# Fitting a minibinder to a strand edge on a GyrI-like protein

How can a small protein hold a surface that mixes exposed backbone, greasy side chains and acidic groups? The backbone needs hydrogen-bond partners, the greasy groups need cover, and the acids are costly to pull from water. This site, on a GyrI-like small molecule binding domain-containing protein from Treponema, presents all three.

Target sequence: MAGYDCTDKQKAETFGLSVMHIPEAEYAVVQLKGPVPDCIHQGWKYVMDTFFPEQGYRHAGTPDFEVYKEGDMYDKNYNMELWVPIIKE

Starting binder, 71 residues: SLLKKAKRRLEEMLKKMEEEGEENPEMIEAARRALSSFDAMIAASSSSSDESLSAIGIRYNGFTFPFNLRQ

Computed backbone of the complex, before any changes:
Amino acid sequence: MAGYDCTDKQKAETFGLSVMHIPEAEYAVVQLKGPVPDCIHQGWKYVMDTFFPEQGYRHAGTPDFEVYKEGDMYDKNYNMELWVPIIKE
Amino acid sequence: SLLKKAKRRLEEMLKKMEEEGEENPEMIEAARRALSSFDAMIAASSSSSDESLSAIGIRYNGFTFPFNLRQ
Repeated sequence: MAGYDCTDKQKAETFGLSVMHIPEAEYAVVQLKGPVPDCIHQGWKYVMDTFFPEQGYRHAGTPDFEVYKEGDMYDKNYNMELWVPIIKE
Repeated sequence: SLLKKAKRRLEEMLKKMEEEGEENPEMIEAARRALSSFDAMIAASSSSSDESLSAIGIRYNGFTFPFNLRQ
């Protein structure tokens, strides 16, 4: 738990995060790197523990998406995206 | 595109749920909300090549709709 501050910041910077506006919802699009399911869990941890409280968002209550790209999903360099619907608090 | 293929598969699943009498209205609502999100995602993508996507997982209200998009 205490070791997450440095690791979470590194993983957050590695994941890359952007905000995309779509007519029916605004989405945080999180770039994930690493094996499934660990990269997905780490992505959610970053979103909930860091991005949401620091930027003042919450989950909008609409569907979220795991977007898988071609490749070996167990590879440490596997890339995918997590699409989280967001709304300002 | 692969996002359109995922949308079509979700439409087919929703139609089957309605025809076969799926009694869980929350699951039906989840599928409908996911379809509406796909339309928005497709419009926002605008790319003629949406990279080599292999699958998409949709999660809403505790329901998950996995779609393998490779043939």

All structures here are computed, and each swap's effect is inferred from a predicted interface rather than measured.

At the start, the binder's strand, positions 54 to 60, pairs with the target strand running from D64 to K69. The binder's second helix lies across target I22, F65 and W83. Each mutant is made from, and compared with, the best design so far, called the incumbent.

## G to N at position 57

Q: Which label fits G to N at position 57: beneficial, detrimental or neutral?

A: Beneficial, by a large predicted margin. Binder G57 offers only a backbone hydrogen bond to target E66. Asparagine keeps it, adds another hydrogen bond and rests against E66, while binder R59 gains a salt bridge to the same acid. Better pairing of E66, perhaps with a less floppy strand, may explain the gain. This mutant becomes the incumbent.

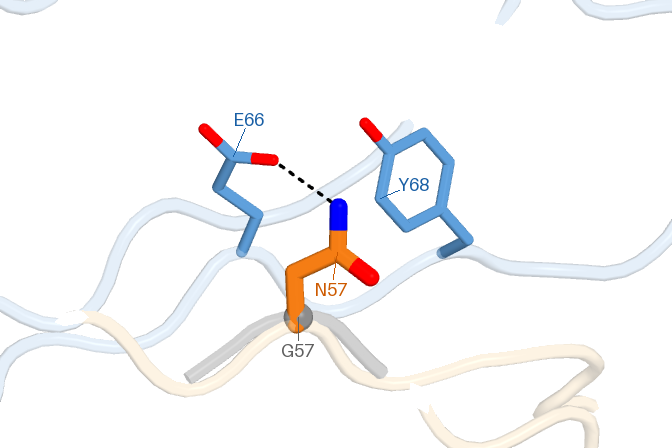
G to N at binder position 57 beside target E66 and Y68, with the old side chain gray, the new one orange and target residues blue. These views use one predicted model apiece and draw its polar contacts as dashes; a bond that most other predictions lack is treated as absent in the text.

## I to A at position 58

Q: Is the mutant with I to A at position 58 affinity-enhancing, affinity-reducing or neutral?

A: Affinity-reducing, in the prediction. This strand position still touches target F65, but binder R59 no longer lies against target E66. Alanine probably covers the ring less well, and it favors strands less than isoleucine does. The incumbent stays.

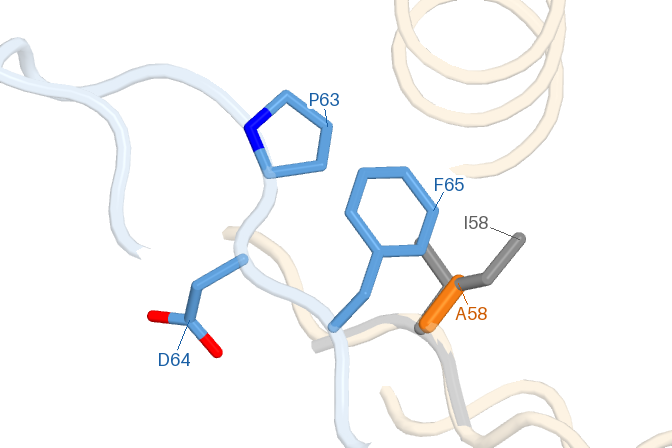
I to A at binder position 58, with target P63, D64 and F65.

## A to S at position 40

Q: Could A to S at position 40 cost the binder some of its grip?

A: No, the modelled grip stays about as before. In the second helix, binder A40 sits against target I22, whereas serine only grazes I22 and its surroundings. Another small side chain seems acceptable, but the swap is not kept.

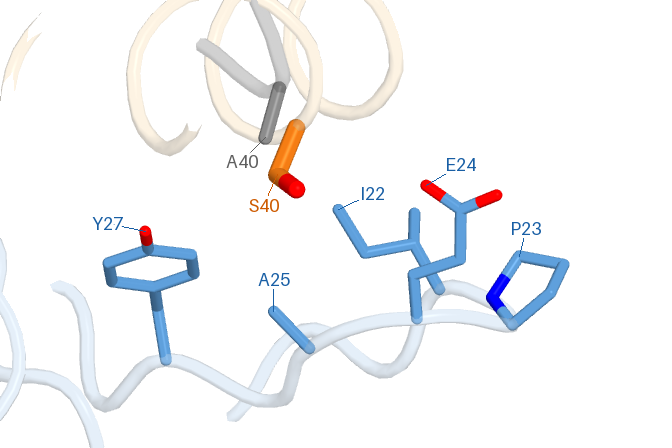
A to S at binder position 40, with target I22, E24, A25 and Y27.

## A to D at position 34, M to W at 41, S to D at 52 and I to L at 58

Q: Should this set of four swaps be avoided?

A: Yes, predicted binding drops sharply. In the incumbent, binder M41 meets target F65, V67 and W83, and binder I58 also meets F65. The mutant cannot be placed reliably, so its contacts are unknown. Tryptophan may crowd the patch, or binder D52 may repel target E70, but no single swap can be blamed. All four are discarded.

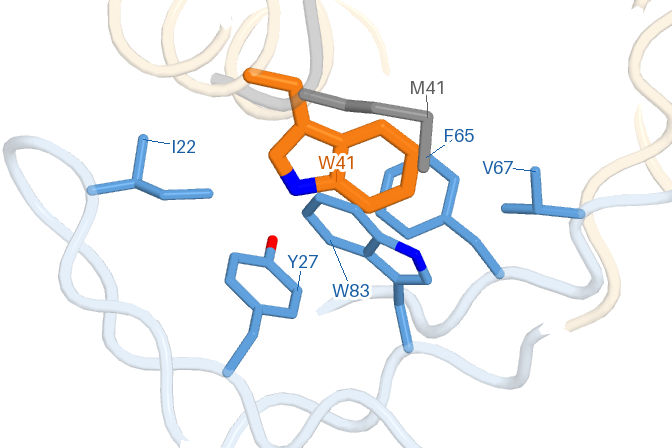
M to W at binder position 41, laid onto the incumbent's pose, with target F65, V67 and W83.

## F to W at position 38

Q: Could F to W at position 38 weaken the interaction?

A: Unlikely; it is expected to stay similar. Binder F38, in the second helix, only brushes target F65, and tryptophan finds no consistent contact. There seems to be little to lose, and the larger ring adds nothing. Phenylalanine stays.

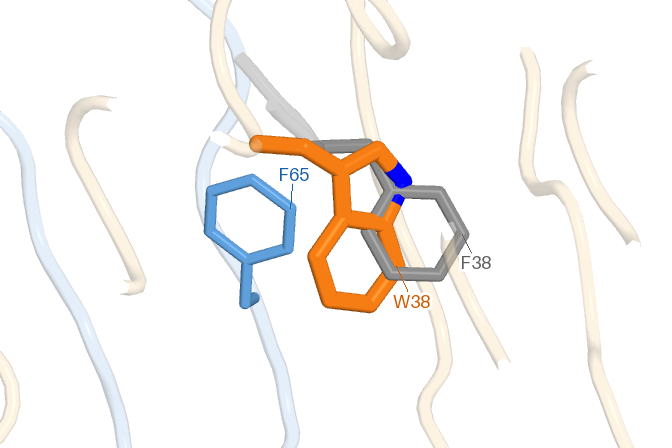
F to W at binder position 38, with target F65.

## L to P at position 53, R to N at 59, Y to F at 60 and R to N at 70

Q: Would this mutant be a stronger or a weaker candidate for binding?

A: Weaker, the prediction suggests. Binder R59 has salt bridges to target D64 and E66, and binder R70 to target E70; the asparagines substitute uncharged hydrogen bonds. Binder P53 and F60 preserve the earlier packing, but binder S52 loses its backbone bond to target E70. Lost charge pairing or a loop constrained by proline could each contribute. The incumbent stays.

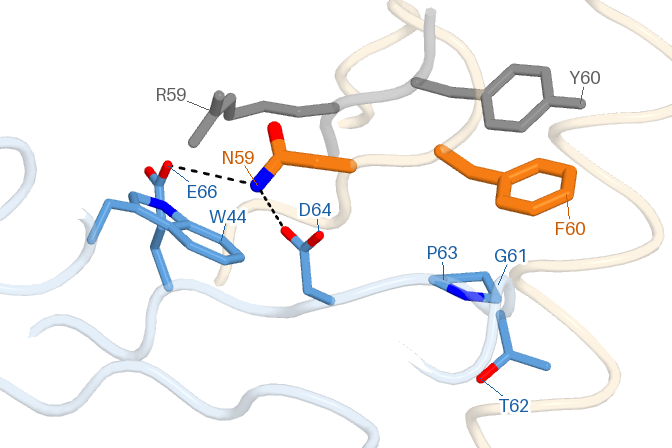
R to N at binder position 59 and Y to F at 60, with target T62, P63, D64 and E66.

## Y to V at position 60

Q: Is Y to V at position 60 beneficial, detrimental or neutral?

A: Neutral, as computed. At the strand's end, binder Y60 covers target T62 and P63, while valine reaches only P63. Binder R33 trades its contact with P63 for a hydrogen bond to the backbone of target G61, perhaps compensating. The ring appears dispensable, though the swap is not kept.

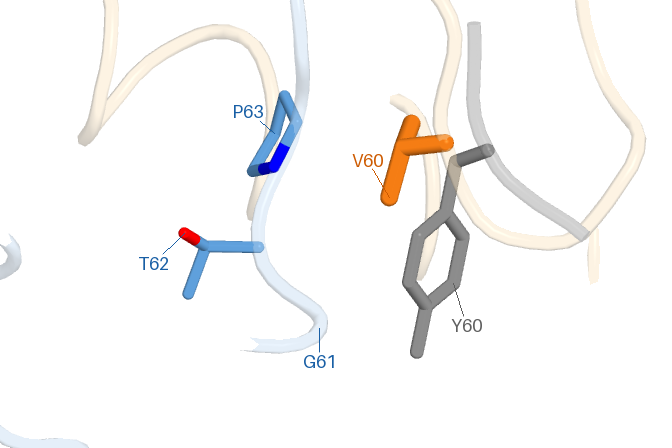
Y to V at binder position 60, with target G61, T62 and P63.

## L to Q at position 53, I to V at 56, R to A at 59 and R to A at 70

Q: Does this mutant class as affinity-enhancing, affinity-reducing or neutral?

A: Affinity-reducing, with a large predicted loss. No trustworthy arrangement of the complex emerges. Alanines cannot reproduce the arginines' salt bridges to target D64, E66 and E70, and glutamine is a more polar partner for target V67 than leucine. Several supports may fail together, and none of the swaps is retained.

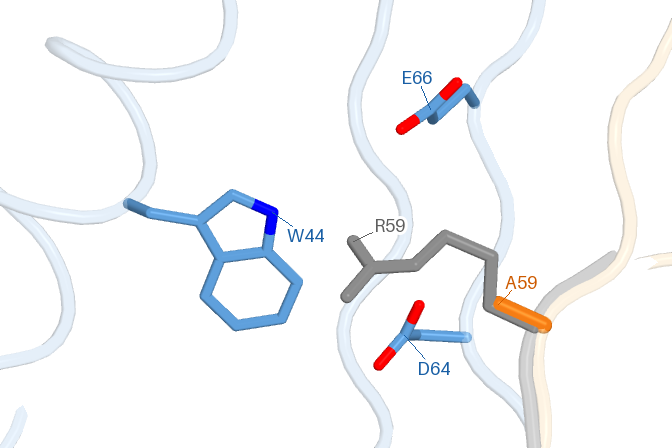
R to A at binder position 59, laid onto the incumbent's pose, with target W44, D64 and E66.

## M to F at position 41

Q: Could M to F at position 41 loosen the binder's grip?

A: No, the predicted grip tightens. From the second helix, phenylalanine touches the same target residues as methionine: F65, V67 and W83. A rigid, flat ring plausibly fits this largely aromatic patch better than a flexible chain does. This mutant becomes the incumbent.

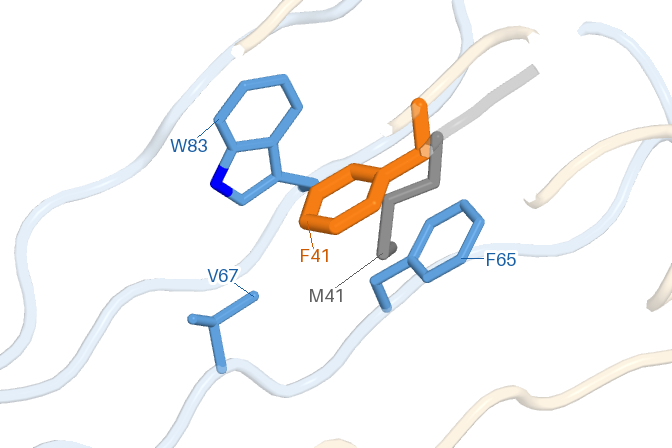
M to F at binder position 41, with target F65, V67 and W83.

## S to K at position 37

Q: Should S to K at position 37 be avoided?

A: Not necessarily; it is predicted to be neutral. Binder S37, in the second helix, touches target P63 and F65. Lysine lies against target T62 and P63 instead, while binder I56 settles onto F65. The exchange looks roughly even, and serine stays.

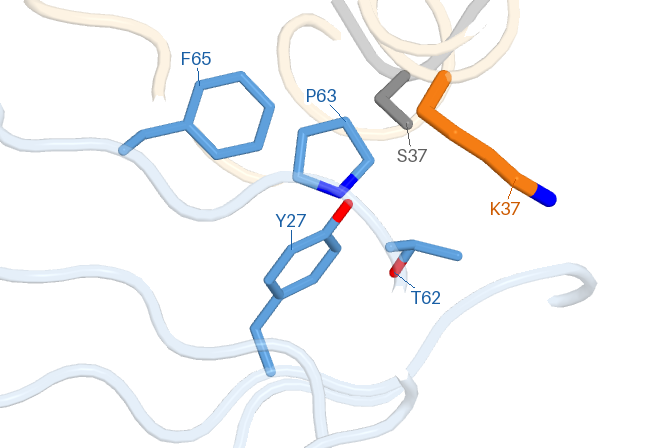
S to K at binder position 37, with target Y27, T62, P63 and F65.

## I to T at position 56

Q: Could I to T at position 56 weaken the interaction?

A: Yes, it is predicted to weaken it greatly. Both residues only skim target F65 and E66, with threonine also grazing V67, so the contacts do not explain the loss. Both suit a strand, but threonine's hydroxyl may disturb nonpolar packing that holds the binder's strand in place. Isoleucine stays.

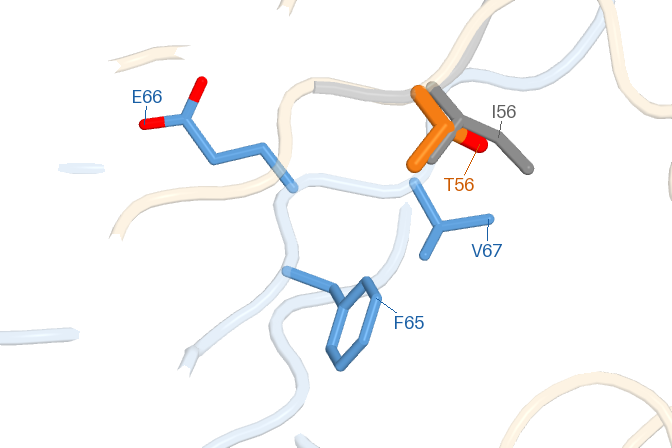
I to T at binder position 56, with target F65, E66 and V67.

## S to G at position 52 and Y to H at 60

Q: Would this double mutant be a stronger or a weaker candidate?

A: Stronger, by prediction. Binder G52 keeps the loop's backbone bond to target E70, and binder H60 covers target T62 and P63 as tyrosine does. These unchanged contacts give no explanation. Glycine may ease the turn into the strand, or the smaller ring may fit better. Both swaps enter the new incumbent.

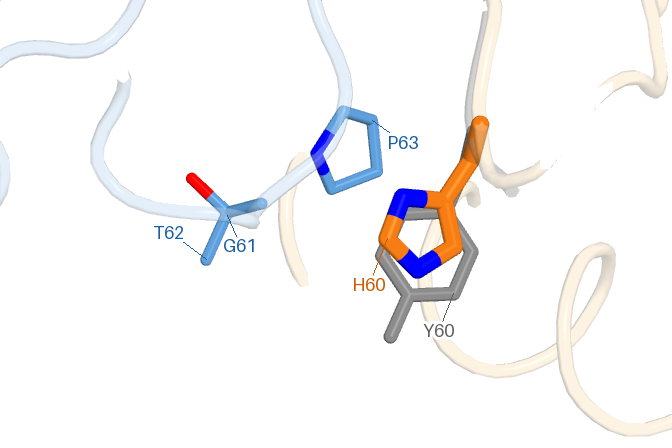
Y to H at binder position 60, with target G61, T62 and P63.

## F to M at position 41 and L to Y at 53

Q: Which label suits this pair: beneficial, detrimental or neutral?

A: Detrimental, as modelled. Where binder L53 makes only glancing contact, tyrosine lies against target V67, K69 and E81 and hydrogen-bonds to E81. However, binder position 41 loses target V67, and binder S45 loses target W83. Undoing the earlier phenylalanine gain is a likely cost, while tyrosine's own effect remains unknown. The incumbent stays.

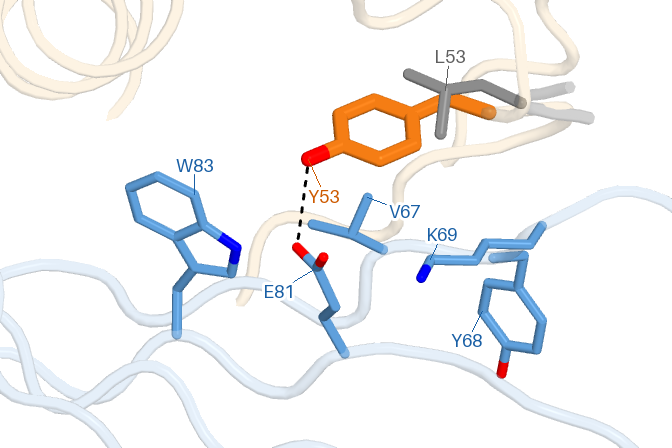
L to Y at binder position 53, with target V67, K69, E81 and W83.

## R to E at position 33, S to A at 45, L to V at 53 and I to V at 58

Q: Is this mutant affinity-enhancing, affinity-reducing or neutral?

A: Affinity-enhancing, in the prediction. Binder V53 settles onto target V67, and binder F38 onto target F65. Binder A45 and V58 maintain contact with target W83 and F65 respectively, while binder E33 largely withdraws from target P63. Alanine suits helices and valine suits extended backbone, which may help, but the credit belongs to the group. All four join the incumbent.

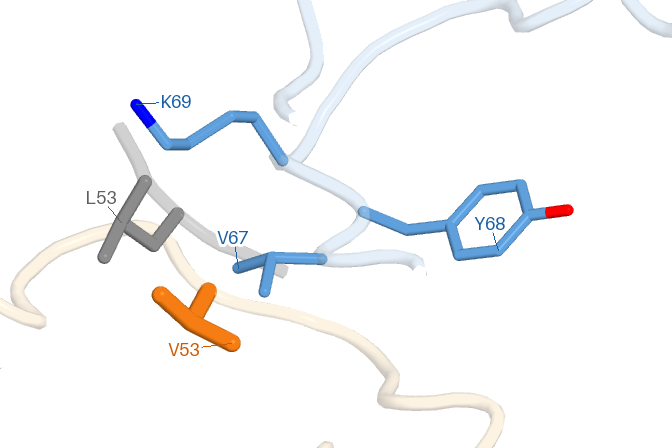
L to V at binder position 53, with target V67, Y68 and K69.

## S to P at position 46

Q: Could S to P at position 46 cost the binder some grip?

A: Yes, the computed grip loosens. Binder S46 has no lasting target contact, and proline scarcely reaches target W83. Lacking a backbone amide hydrogen, proline probably distorts the second helix next to residues that do meet the target. Serine stays.

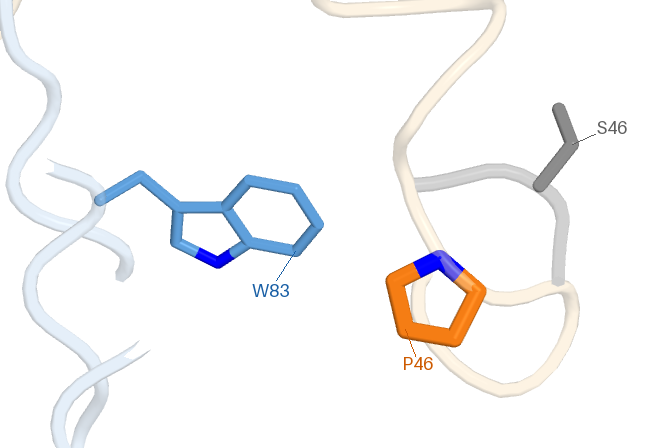
S to P at binder position 46, with target W83.

## K to R at position 16 and R to N at 59

Q: Should these two swaps be avoided?

A: Not necessarily; predicted binding is about the same. Binder position 16, in the first helix, stays clear of the target. Binder N59 keeps the backbone bond to target D64 and replaces the salt bridge with hydrogen bonds to D64 and E66. Positive charge thus seems optional here, hinting that the earlier loss with N59 involves its companion swaps. The incumbent stays.

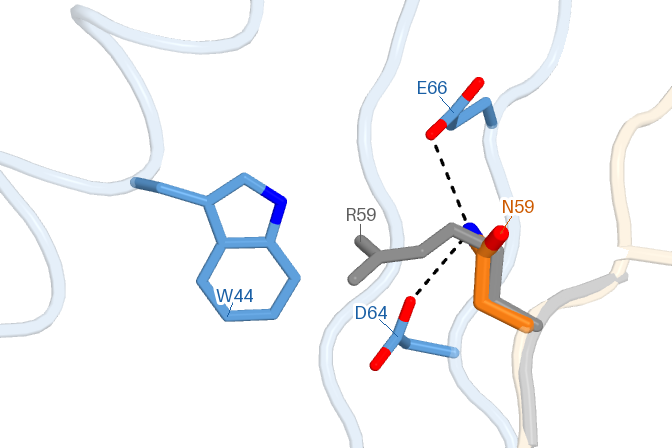
R to N at binder position 59, with target W44, D64 and E66.

## F to H at position 41 and R to L at 59

Q: Could this pair weaken the interaction?

A: Yes, a large weakening is predicted. Binder H41 leaves target F65 and W83 for Y27 and T62. Binder L59 keeps its backbone bond but sets a greasy side chain against target D64 and E66, and binder S54 loses its bond to target K69. Each swap looks mismatched in polarity, though their effects cannot be separated. Neither is kept.

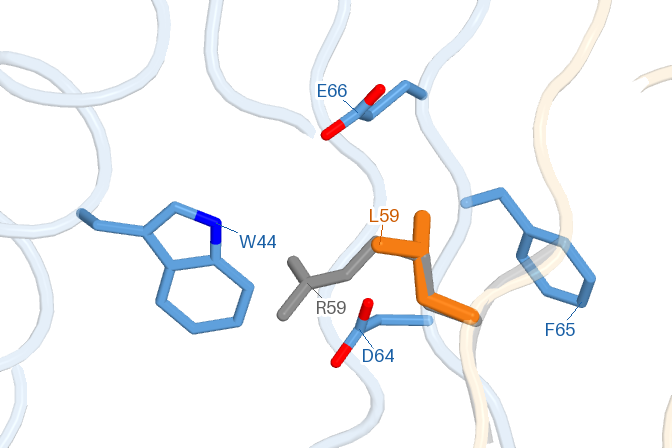
R to L at binder position 59, with target W44, D64, F65 and E66.

## A to V at position 45

Q: Would A to V at position 45 make a stronger or a weaker candidate?

A: Weaker, it seems from the prediction. Both residues rest on target W83, so the contacts reveal little. Valine branches close to the backbone, which helices tend to disfavor, and it may be too bulky where serine and alanine fit. Alanine stays.

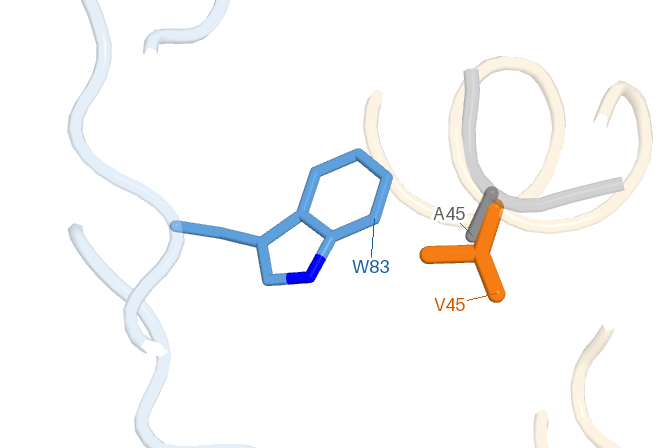
A to V at binder position 45, with target W83.

## A to Y at position 34 and A to L at 40

Q: Is this pair beneficial, detrimental or neutral?

A: Detrimental, by a large predicted margin. Binder Y34 gains packing against target P63 and F65, while binder L40 loses alanine's light contact with target I22 and Y27. Larger side chains may prevent the second helix from seating properly, though either swap could be responsible. The incumbent stays.

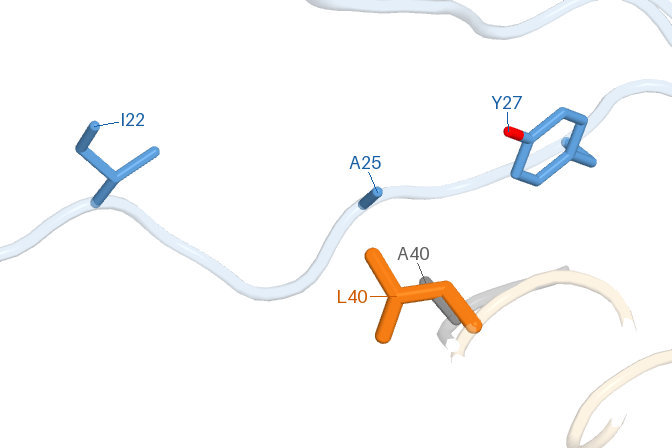
A to L at binder position 40, with target I22, A25 and Y27.

## What the target asks of a binder

The best design carries E33, F41, A45, G52, V53, N57, V58 and H60 in place of the starting residues. It is predicted to bind far better than the start, with a confidently modelled interface.

Final sequence: SLLKKAKRRLEEMLKKMEEEGEENPEMIEAAREALSSFDAFIAAASSSSDEGVSAINVRHNGFTFPFNLRQ

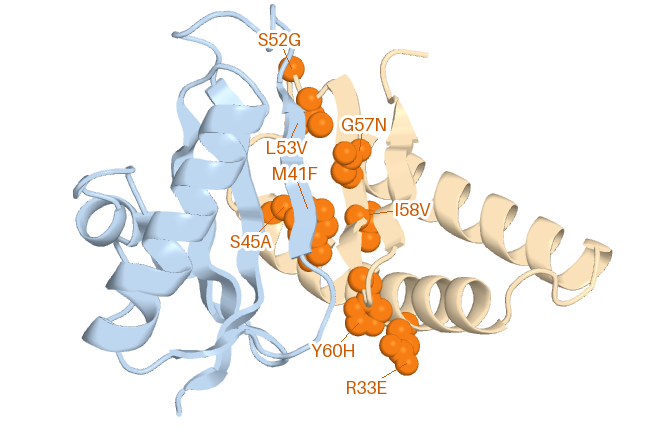
The whole final complex, with the target pale blue, the binder pale orange and side chains that differ from the start as orange spheres.

The predictions favor a binder whose backbone, at positions 52, 54, 55, 57 and 59, pairs with target E70, Y68, E66 and D64. Side chains facing the acids do best when polar: asparagine at binder position 57, and arginine or asparagine at 59. Branched nonpolar residues suit binder positions 53, 56 and 58, near target F65 and V67, while position 60 is more forgiving.

On the binder's helix, the predictions favor phenylalanine at 41, against target F65 and W83, with small residues around it at 40, 44 and 45. They argue against threonine at 56, alanine at 58, valine at 45 and proline at 46. Less directly, through combined swaps, they also warn against added bulk at 34 and 40, histidine or tryptophan at 41, and a nonpolar side chain at 59.